# Design review: a minibinder for a TfoX N-terminal domain-containing protein

The target is a TfoX N-terminal domain-containing protein from Actinomycetes, and the sequence used may represent a single domain. Its site consists mostly of strands and loops, mixing basic side chains with methionines and aromatic rings.

Target sequence: MAYDEDLAGRVRESLGGVPDVTEKRMFGGLAFLVGGAMAVAVSGSGGLMVRCAPAVADQLVERDGVARMVMQGRELAGWVLVDPAVLHDEPGMDEYVAAGLAAARAA

Starting design, a 93-residue minibinder: SNGLPNRYPVELTEKADSPGKPMRPVYVSVERDEDDPDKYDVTLIFEAKDKKSENPPREVNLGLIKEKDLRKAIEDALKDWPNVEIEIEPVPN

In silico complex, binder last:
């Protein structure tokens, strides 16, 4: 099972300085947990999964390169999938990682 | 490696709605532990059935489970959702 190691490294860097970050294999890829709650994950199928409240997900999916996460033919209400093509700079990466972090802290 | 697969896909089939349950299971993660190759780290993810709910998804960690105990552990964790059936499959060729 392989995941995009370069993307994982960028996520790890974006979470630099955040306490209580752990990594766990999940979704066929690599999940990043903060305080034991998942914030983001590098999907084994490609892209960055971002945890978010359903209302936040509704807003984010209006952006290019952002879609609802689908598992077993079912859209998940609390996750979006971000195409790596829209994560090409650090402010873009940091924005999505921060969104996932905020959602993990609210859980 | 001991010849066991690194993960087990788990399919969830909801045969009927579970009335009175605000959350439903949507994913089961079964990933082989890096330190104990005979065991799998098992996590269930539930989400609110109401898409307008402010309740976030929840993770339920079952811990490290031996391969032979996977079905029972997942079924026990889902005992309150009796209309949800699971199928644990080897990785398809």
């Amino acid at each position: 099972m392989a995941y995009d190691e370069d993307l994982a490294g960028r996520v790890r860097e974006s979470l630099g300085g955040v306490p209580d970050v752990t990594e766990k294999r999940m979704f066929g890829g690599l999940a990043f947990l903060v305080g034991g709650a998942m914030a983001v994950a590098v999907s084994g199928s490609g892209g960055l999964m971002v945890r978010c409240a359903p209302a936040v997900a509704d807003q984010l999916v209006e952006r290019d390169g952002v879609a609802r996460m689908v598992m077993q033919g079912r859209e998940l209400a609390g996750w979006v999938l971000v195409d790596p093509a829209v994560l090409h700079d650090e402010p873009g990466m940091d924005e999505y990682v921060a969104a996932g972090l905020a959602a993990a802290r609210a859980a | 490696s001991n010849g066991l697969p690194n993960r087990y896909p788990v399919e969830l089939t909801e045969k009927a709605d579970s009335p009175g349950k605000p959350m439903r299971p949507v994913y089961v993660s079964v990933e082989r532990d890096e330190d104990d190759p005979d065991k799998y780290d098992v996590t269930l993810i539930f989400e609110a059935k109401d898409k307008k709910s402010e309740n976030p998804p929840r993770e339920v960690n079952l811990g490290l489970i031996k391969e032979k105990d996977l079905r029972k552990a997942i079924e026990d964790a889902l005992k309150d959702w009796p209309n949800v059936e699971i199928e644990i499959e080897p990785v398809p060729n």

All structures here are computer models, and every effect on binding is predicted from them rather than measured. Each candidate is built on and compared with the template, the best design up to that point.

## The binder's second and third strands

The first candidate carries T43E, and predicted affinity decreases. On the third strand, T43 hydrogen-bonds to target K24 and rests against target M26, whereas the glutamate variant cannot be placed reliably. Despite the nearby lysine, a longer, charged side chain probably fits poorly beside the methionine.

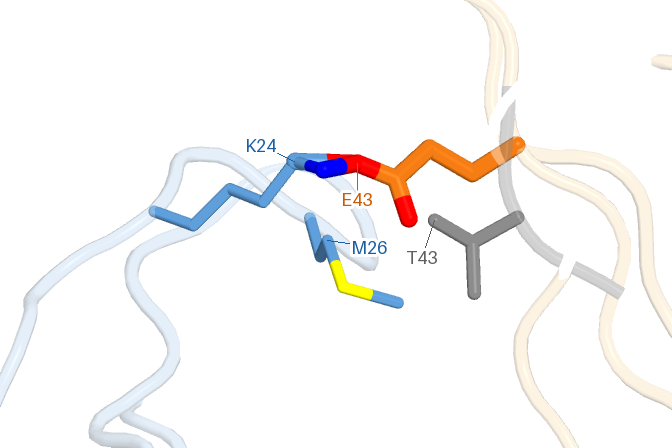
T43E beside target K24 and M26, with the old side chain in gray, the new one in orange and target residues in blue. Dashes in these pictures mark polar contacts in a single prediction; the description keeps to bonds found in a majority of the models.

E47Y, on the same strand, is predicted to be deleterious. E47 lies against target L76 and hydrogen-bonds to the backbone of target A77. No dependable binding mode emerges with tyrosine, whose bulky ring may be unable to reproduce that bond's geometry.

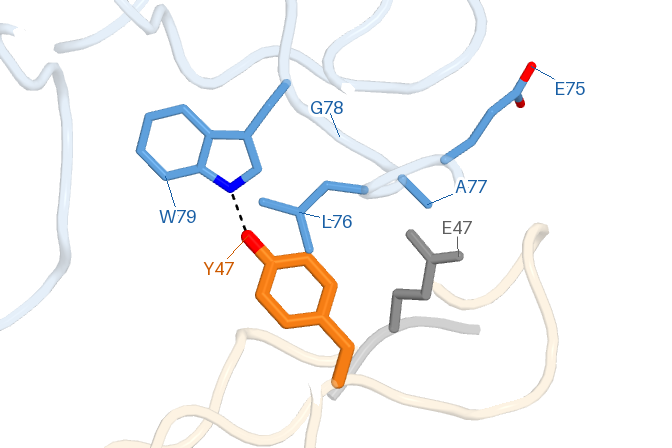
E47Y with the target segment from E75 to W79.

Combining R24Q with D41K puts the candidate far behind in the prediction. In the template, second-strand R24 sits against the similarly charged target R74, and third-strand D41 forms a salt bridge with target K24. The variant's placement is uncertain. Turning that bridge into a pair of lysines is the likelier problem, although this candidate cannot separate the substitutions.

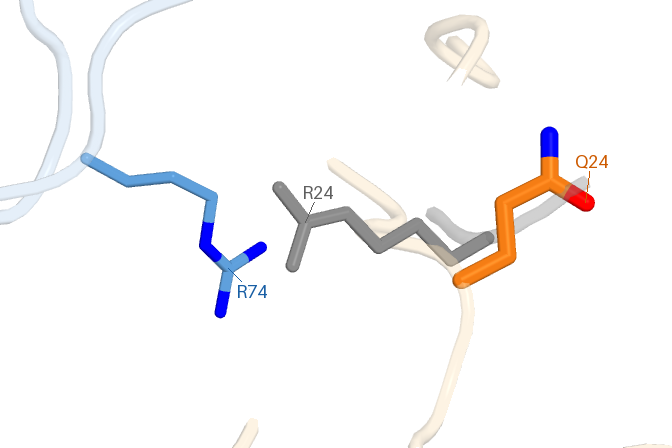
R24Q near target R74, with the variant overlaid on the template's pose.

With D41S alone, predicted affinity falls sharply. Serine has no charge to offer target K24, and the complex is no longer modelled with confidence. Both replacements of D41 are consistent with a need for the salt bridge.

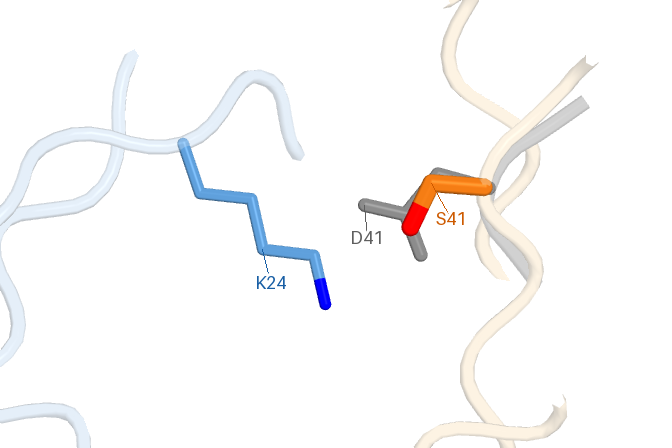
D41S near target K24, with the variant overlaid on the template's pose.

The predicted effect of R24D together with E47L is negative. Aspartate could in principle attract target R74, but leucine cannot make the side-chain hydrogen bond from binder E47 to target A77. Losing that bond would also fit the E47Y result, though paired substitutions and an unresolved pose leave the cause open.

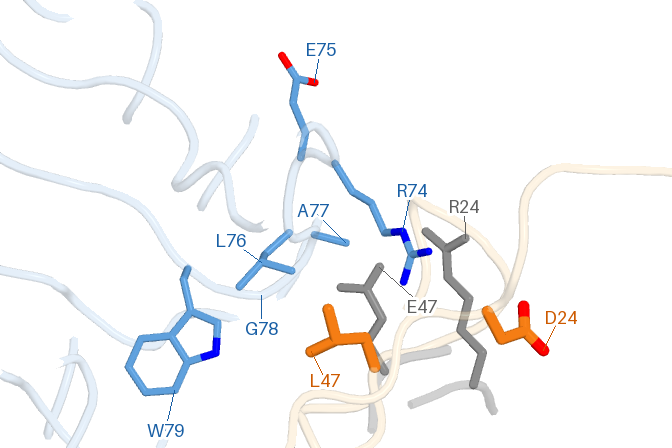
R24D and E47L overlaid on the template's pose, beside target residues R74 to W79.

I45E is predicted to be strongly deleterious. The third-strand isoleucine makes a hydrophobic contact with target F27, and the variant finds no convincing pose. Burying a carboxylate against that ring would probably cost hydration with little in return. The starting design remains the template.

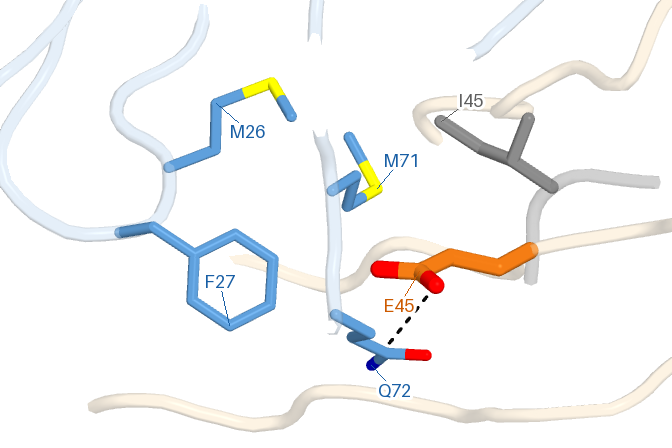
I45E among target M26, F27, M71 and Q72.

## The fourth strand and the interface's margins

Predicted affinity rises sharply with P57T, and this candidate becomes the template. The fourth-strand proline lies against target G78 and W79, with a backbone hydrogen bond to target R51. Threonine keeps that bond and adds others to target W79 and the target A77 backbone. Its hydroxyl and free backbone NH, both absent in proline, plausibly suit these polar partners.

Nearby, binder N55 gains contacts with target R51 and A107, and binder P56 meets target P54. Hydrogen bonds from binder L12 to target Q72 and from binder N61 to target K24 are lost.

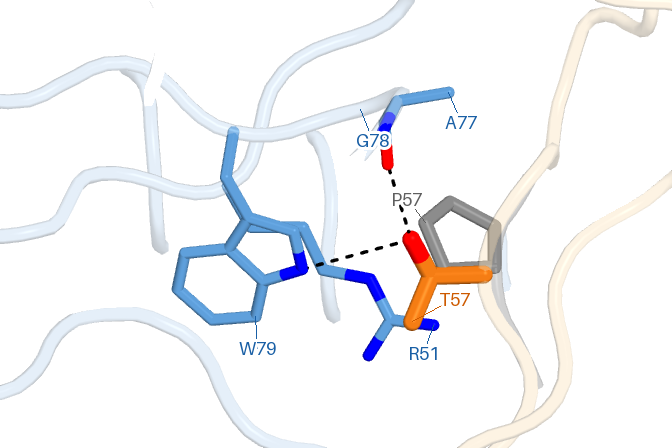
P57T with target R51, A77, G78 and W79.

The next candidate pairs E31K with K52A, and predicted affinity decreases greatly. Second-strand E31 leans on target R25 and hydrogen-bonds to the target G28 backbone, while binder K52, in a loop, has no persistent contact. The variant lacks a trustworthy pose. A lysine facing target R25 is a reasonable suspect, but its effect is not isolated.

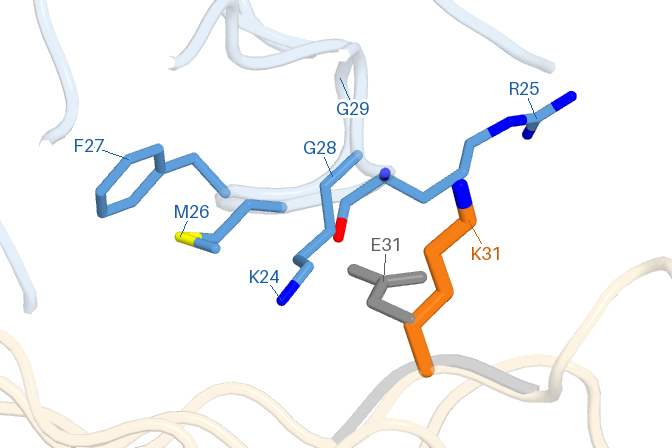
E31K overlaid on the template's pose, beside target residues K24 to G29.

E11T comes out ahead in the prediction and is carried forward. Neither residue at this first-strand position touches the target consistently, so the benefit is presumably indirect. Binder Y27 gains contact with target L76, and binder Y27 and S29 bond to the backbones of target M71 and F27, respectively. Meanwhile, binder N55 loses its hydrogen bond to target R51, and binder T57 its bond to target A77.

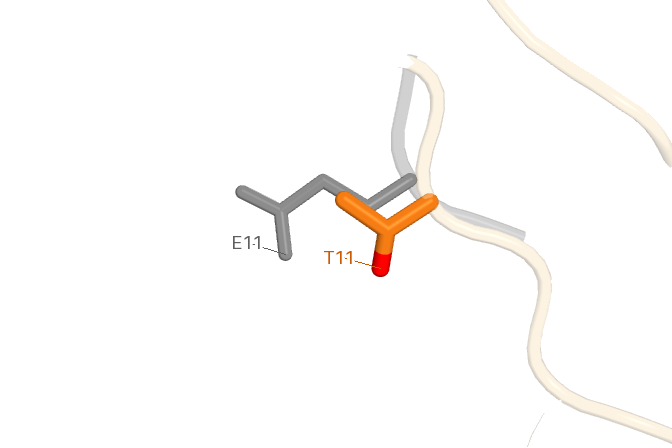
E11T, with no target residue close enough to be drawn.

R58D has a strongly negative predicted effect. The fourth-strand arginine only grazes target R51, and aspartate makes no lasting contact despite its complementary charge. The binder shifts, separating its Y27 from target M71 and L76 and loosening its S29 from target F27. R58 may help maintain the binder's shape or orientation.

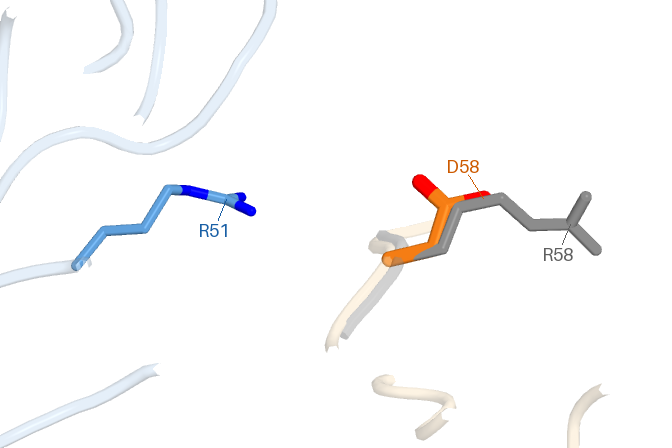
R58D near target R51.

N61E, further along the strand, is predicted to be neutral and is not kept. A marginal contact with target K24 becomes close packing and a salt bridge, and binder N55 regains its bond to target R51. The new bridge may add little because binder D41 already pairs with that lysine.

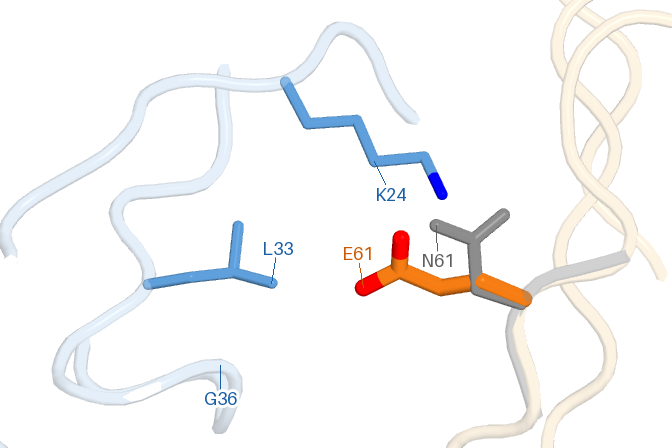
N61E with target K24, L33 and G36.

## Around target F27 and the binder loop near target P54

S29G leaves predicted affinity essentially unchanged, so the template keeps serine. On the second strand, S29 contacts target M26 and F27 and bonds to the latter's backbone, while glycine merely brushes target M26. Binder Y27 moves from target M71, Q72 and L76 to target M26 and the F27 backbone, which may compensate.

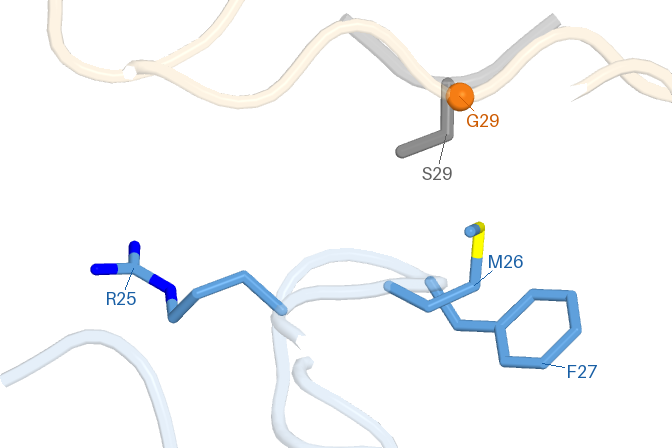
S29G beside target R25, M26 and F27.

With Y27G, predicted affinity increases, and the substitution joins the template. The second-strand tyrosine contacts target F27, M71, Q72 and L76 and bonds to the M71 backbone. Glycine scarcely reaches target F27 and M71, though binder N55 recovers its bond to target R51. These contacts do not readily explain the gain.

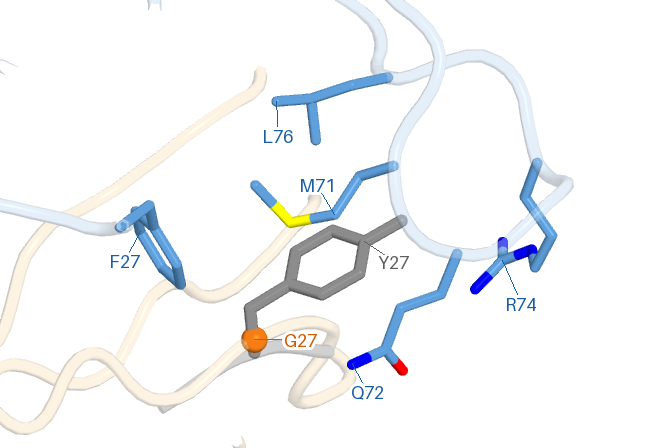
Y27G with target F27, M71, Q72, R74 and L76.

A candidate with L12I and N55D comes out far behind in the prediction. In the template, first-strand L12 bonds through its backbone to target Q72, and loop residue N55 bonds to target R51 and touches target A107. The variant cannot be positioned reliably. Either a branched side chain crowding the strand or a new charge in the loop could be responsible.

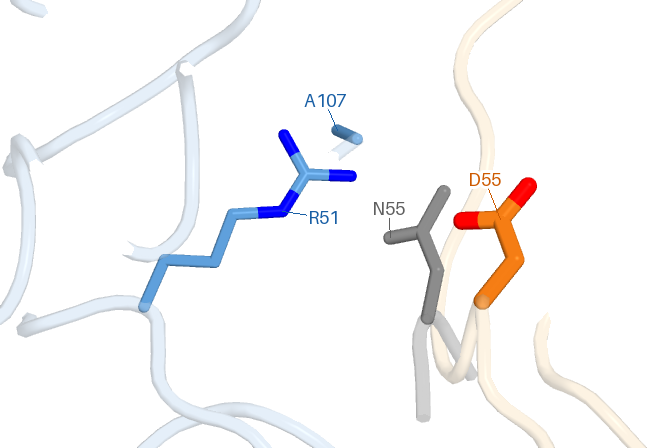
N55D near target R51 and A107, with the variant overlaid on the template's pose.

Predicted affinity falls with G27I. Isoleucine restores packing against target F27 and M71, but binder S29 loses its packing with target M26, as does binder T57 with target W79. Since glycine outranks both tyrosine and isoleucine, bulk here may hinder the seating of the wider interface.

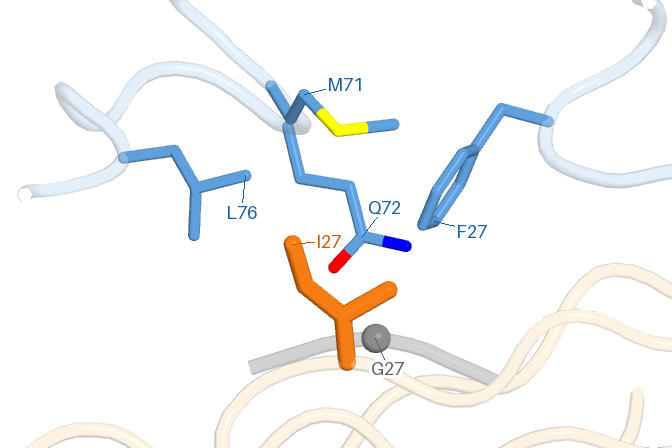
G27I among target F27, M71, Q72 and L76.

P9Q together with S53A is predicted to be beneficial, and both are kept. Binder position 9, on the first strand, has no stable target contact before or after, and loop position 53 only skims target P54 in either form. Binder N61 loses a hydrogen bond to target K24. The contacts leave the improvement unexplained, and neither substitution can be credited alone.

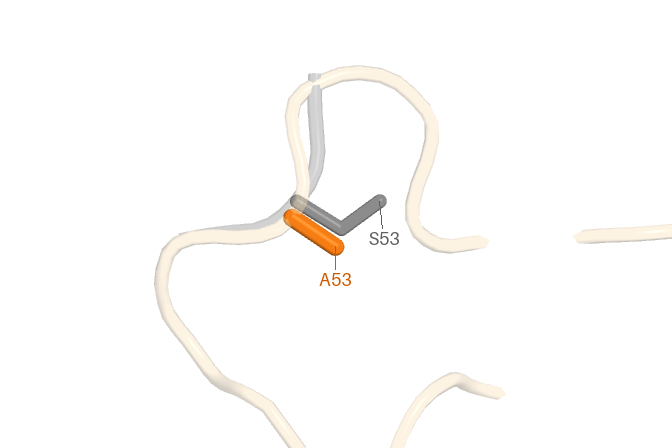
S53A, with no target residue close enough to be drawn.

## The whole interface

The best design carries P9Q, E11T, Y27G, S53A and P57T. It comes out far ahead of the start in the prediction, with a confidently modelled interface.

Final sequence: SNGLPNRYQVTLTEKADSPGKPMRPVGVSVERDEDDPDKYDVTLIFEAKDKKAENPTREVNLGLIKEKDLRKAIEDALKDWPNVEIEIEPVPN

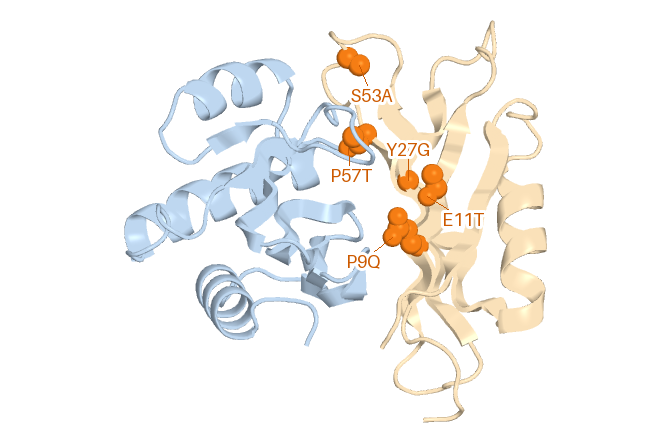
The final complex, with the target in pale blue, the binder in pale orange and side chains that differ from the start as orange spheres.

The predictions favor acidic binder residues facing the target's basic ones: D41 opposite target K24 and, less directly supported, E31 opposite target R25. Binder E34 and E59 also form salt bridges, with target R25 and R51, but are untested. On the binder's third strand, the preferences are a compact T43 against target M26, a hydrophobic I45 against target F27, and E47 reaching the target A77 backbone. A small hydrogen-bonding threonine at binder position 57, beside target R51 and W79, gives the largest predicted gain.

The models also prefer glycine at binder position 27, threonine at 11, arginine at 58, and Q9 with A53. They argue against bulk at 27, glutamate at 43 or 45, aspartate at 58, and removing the acid at 41 or 47. An added contact or salt bridge does not by itself ensure higher predicted affinity.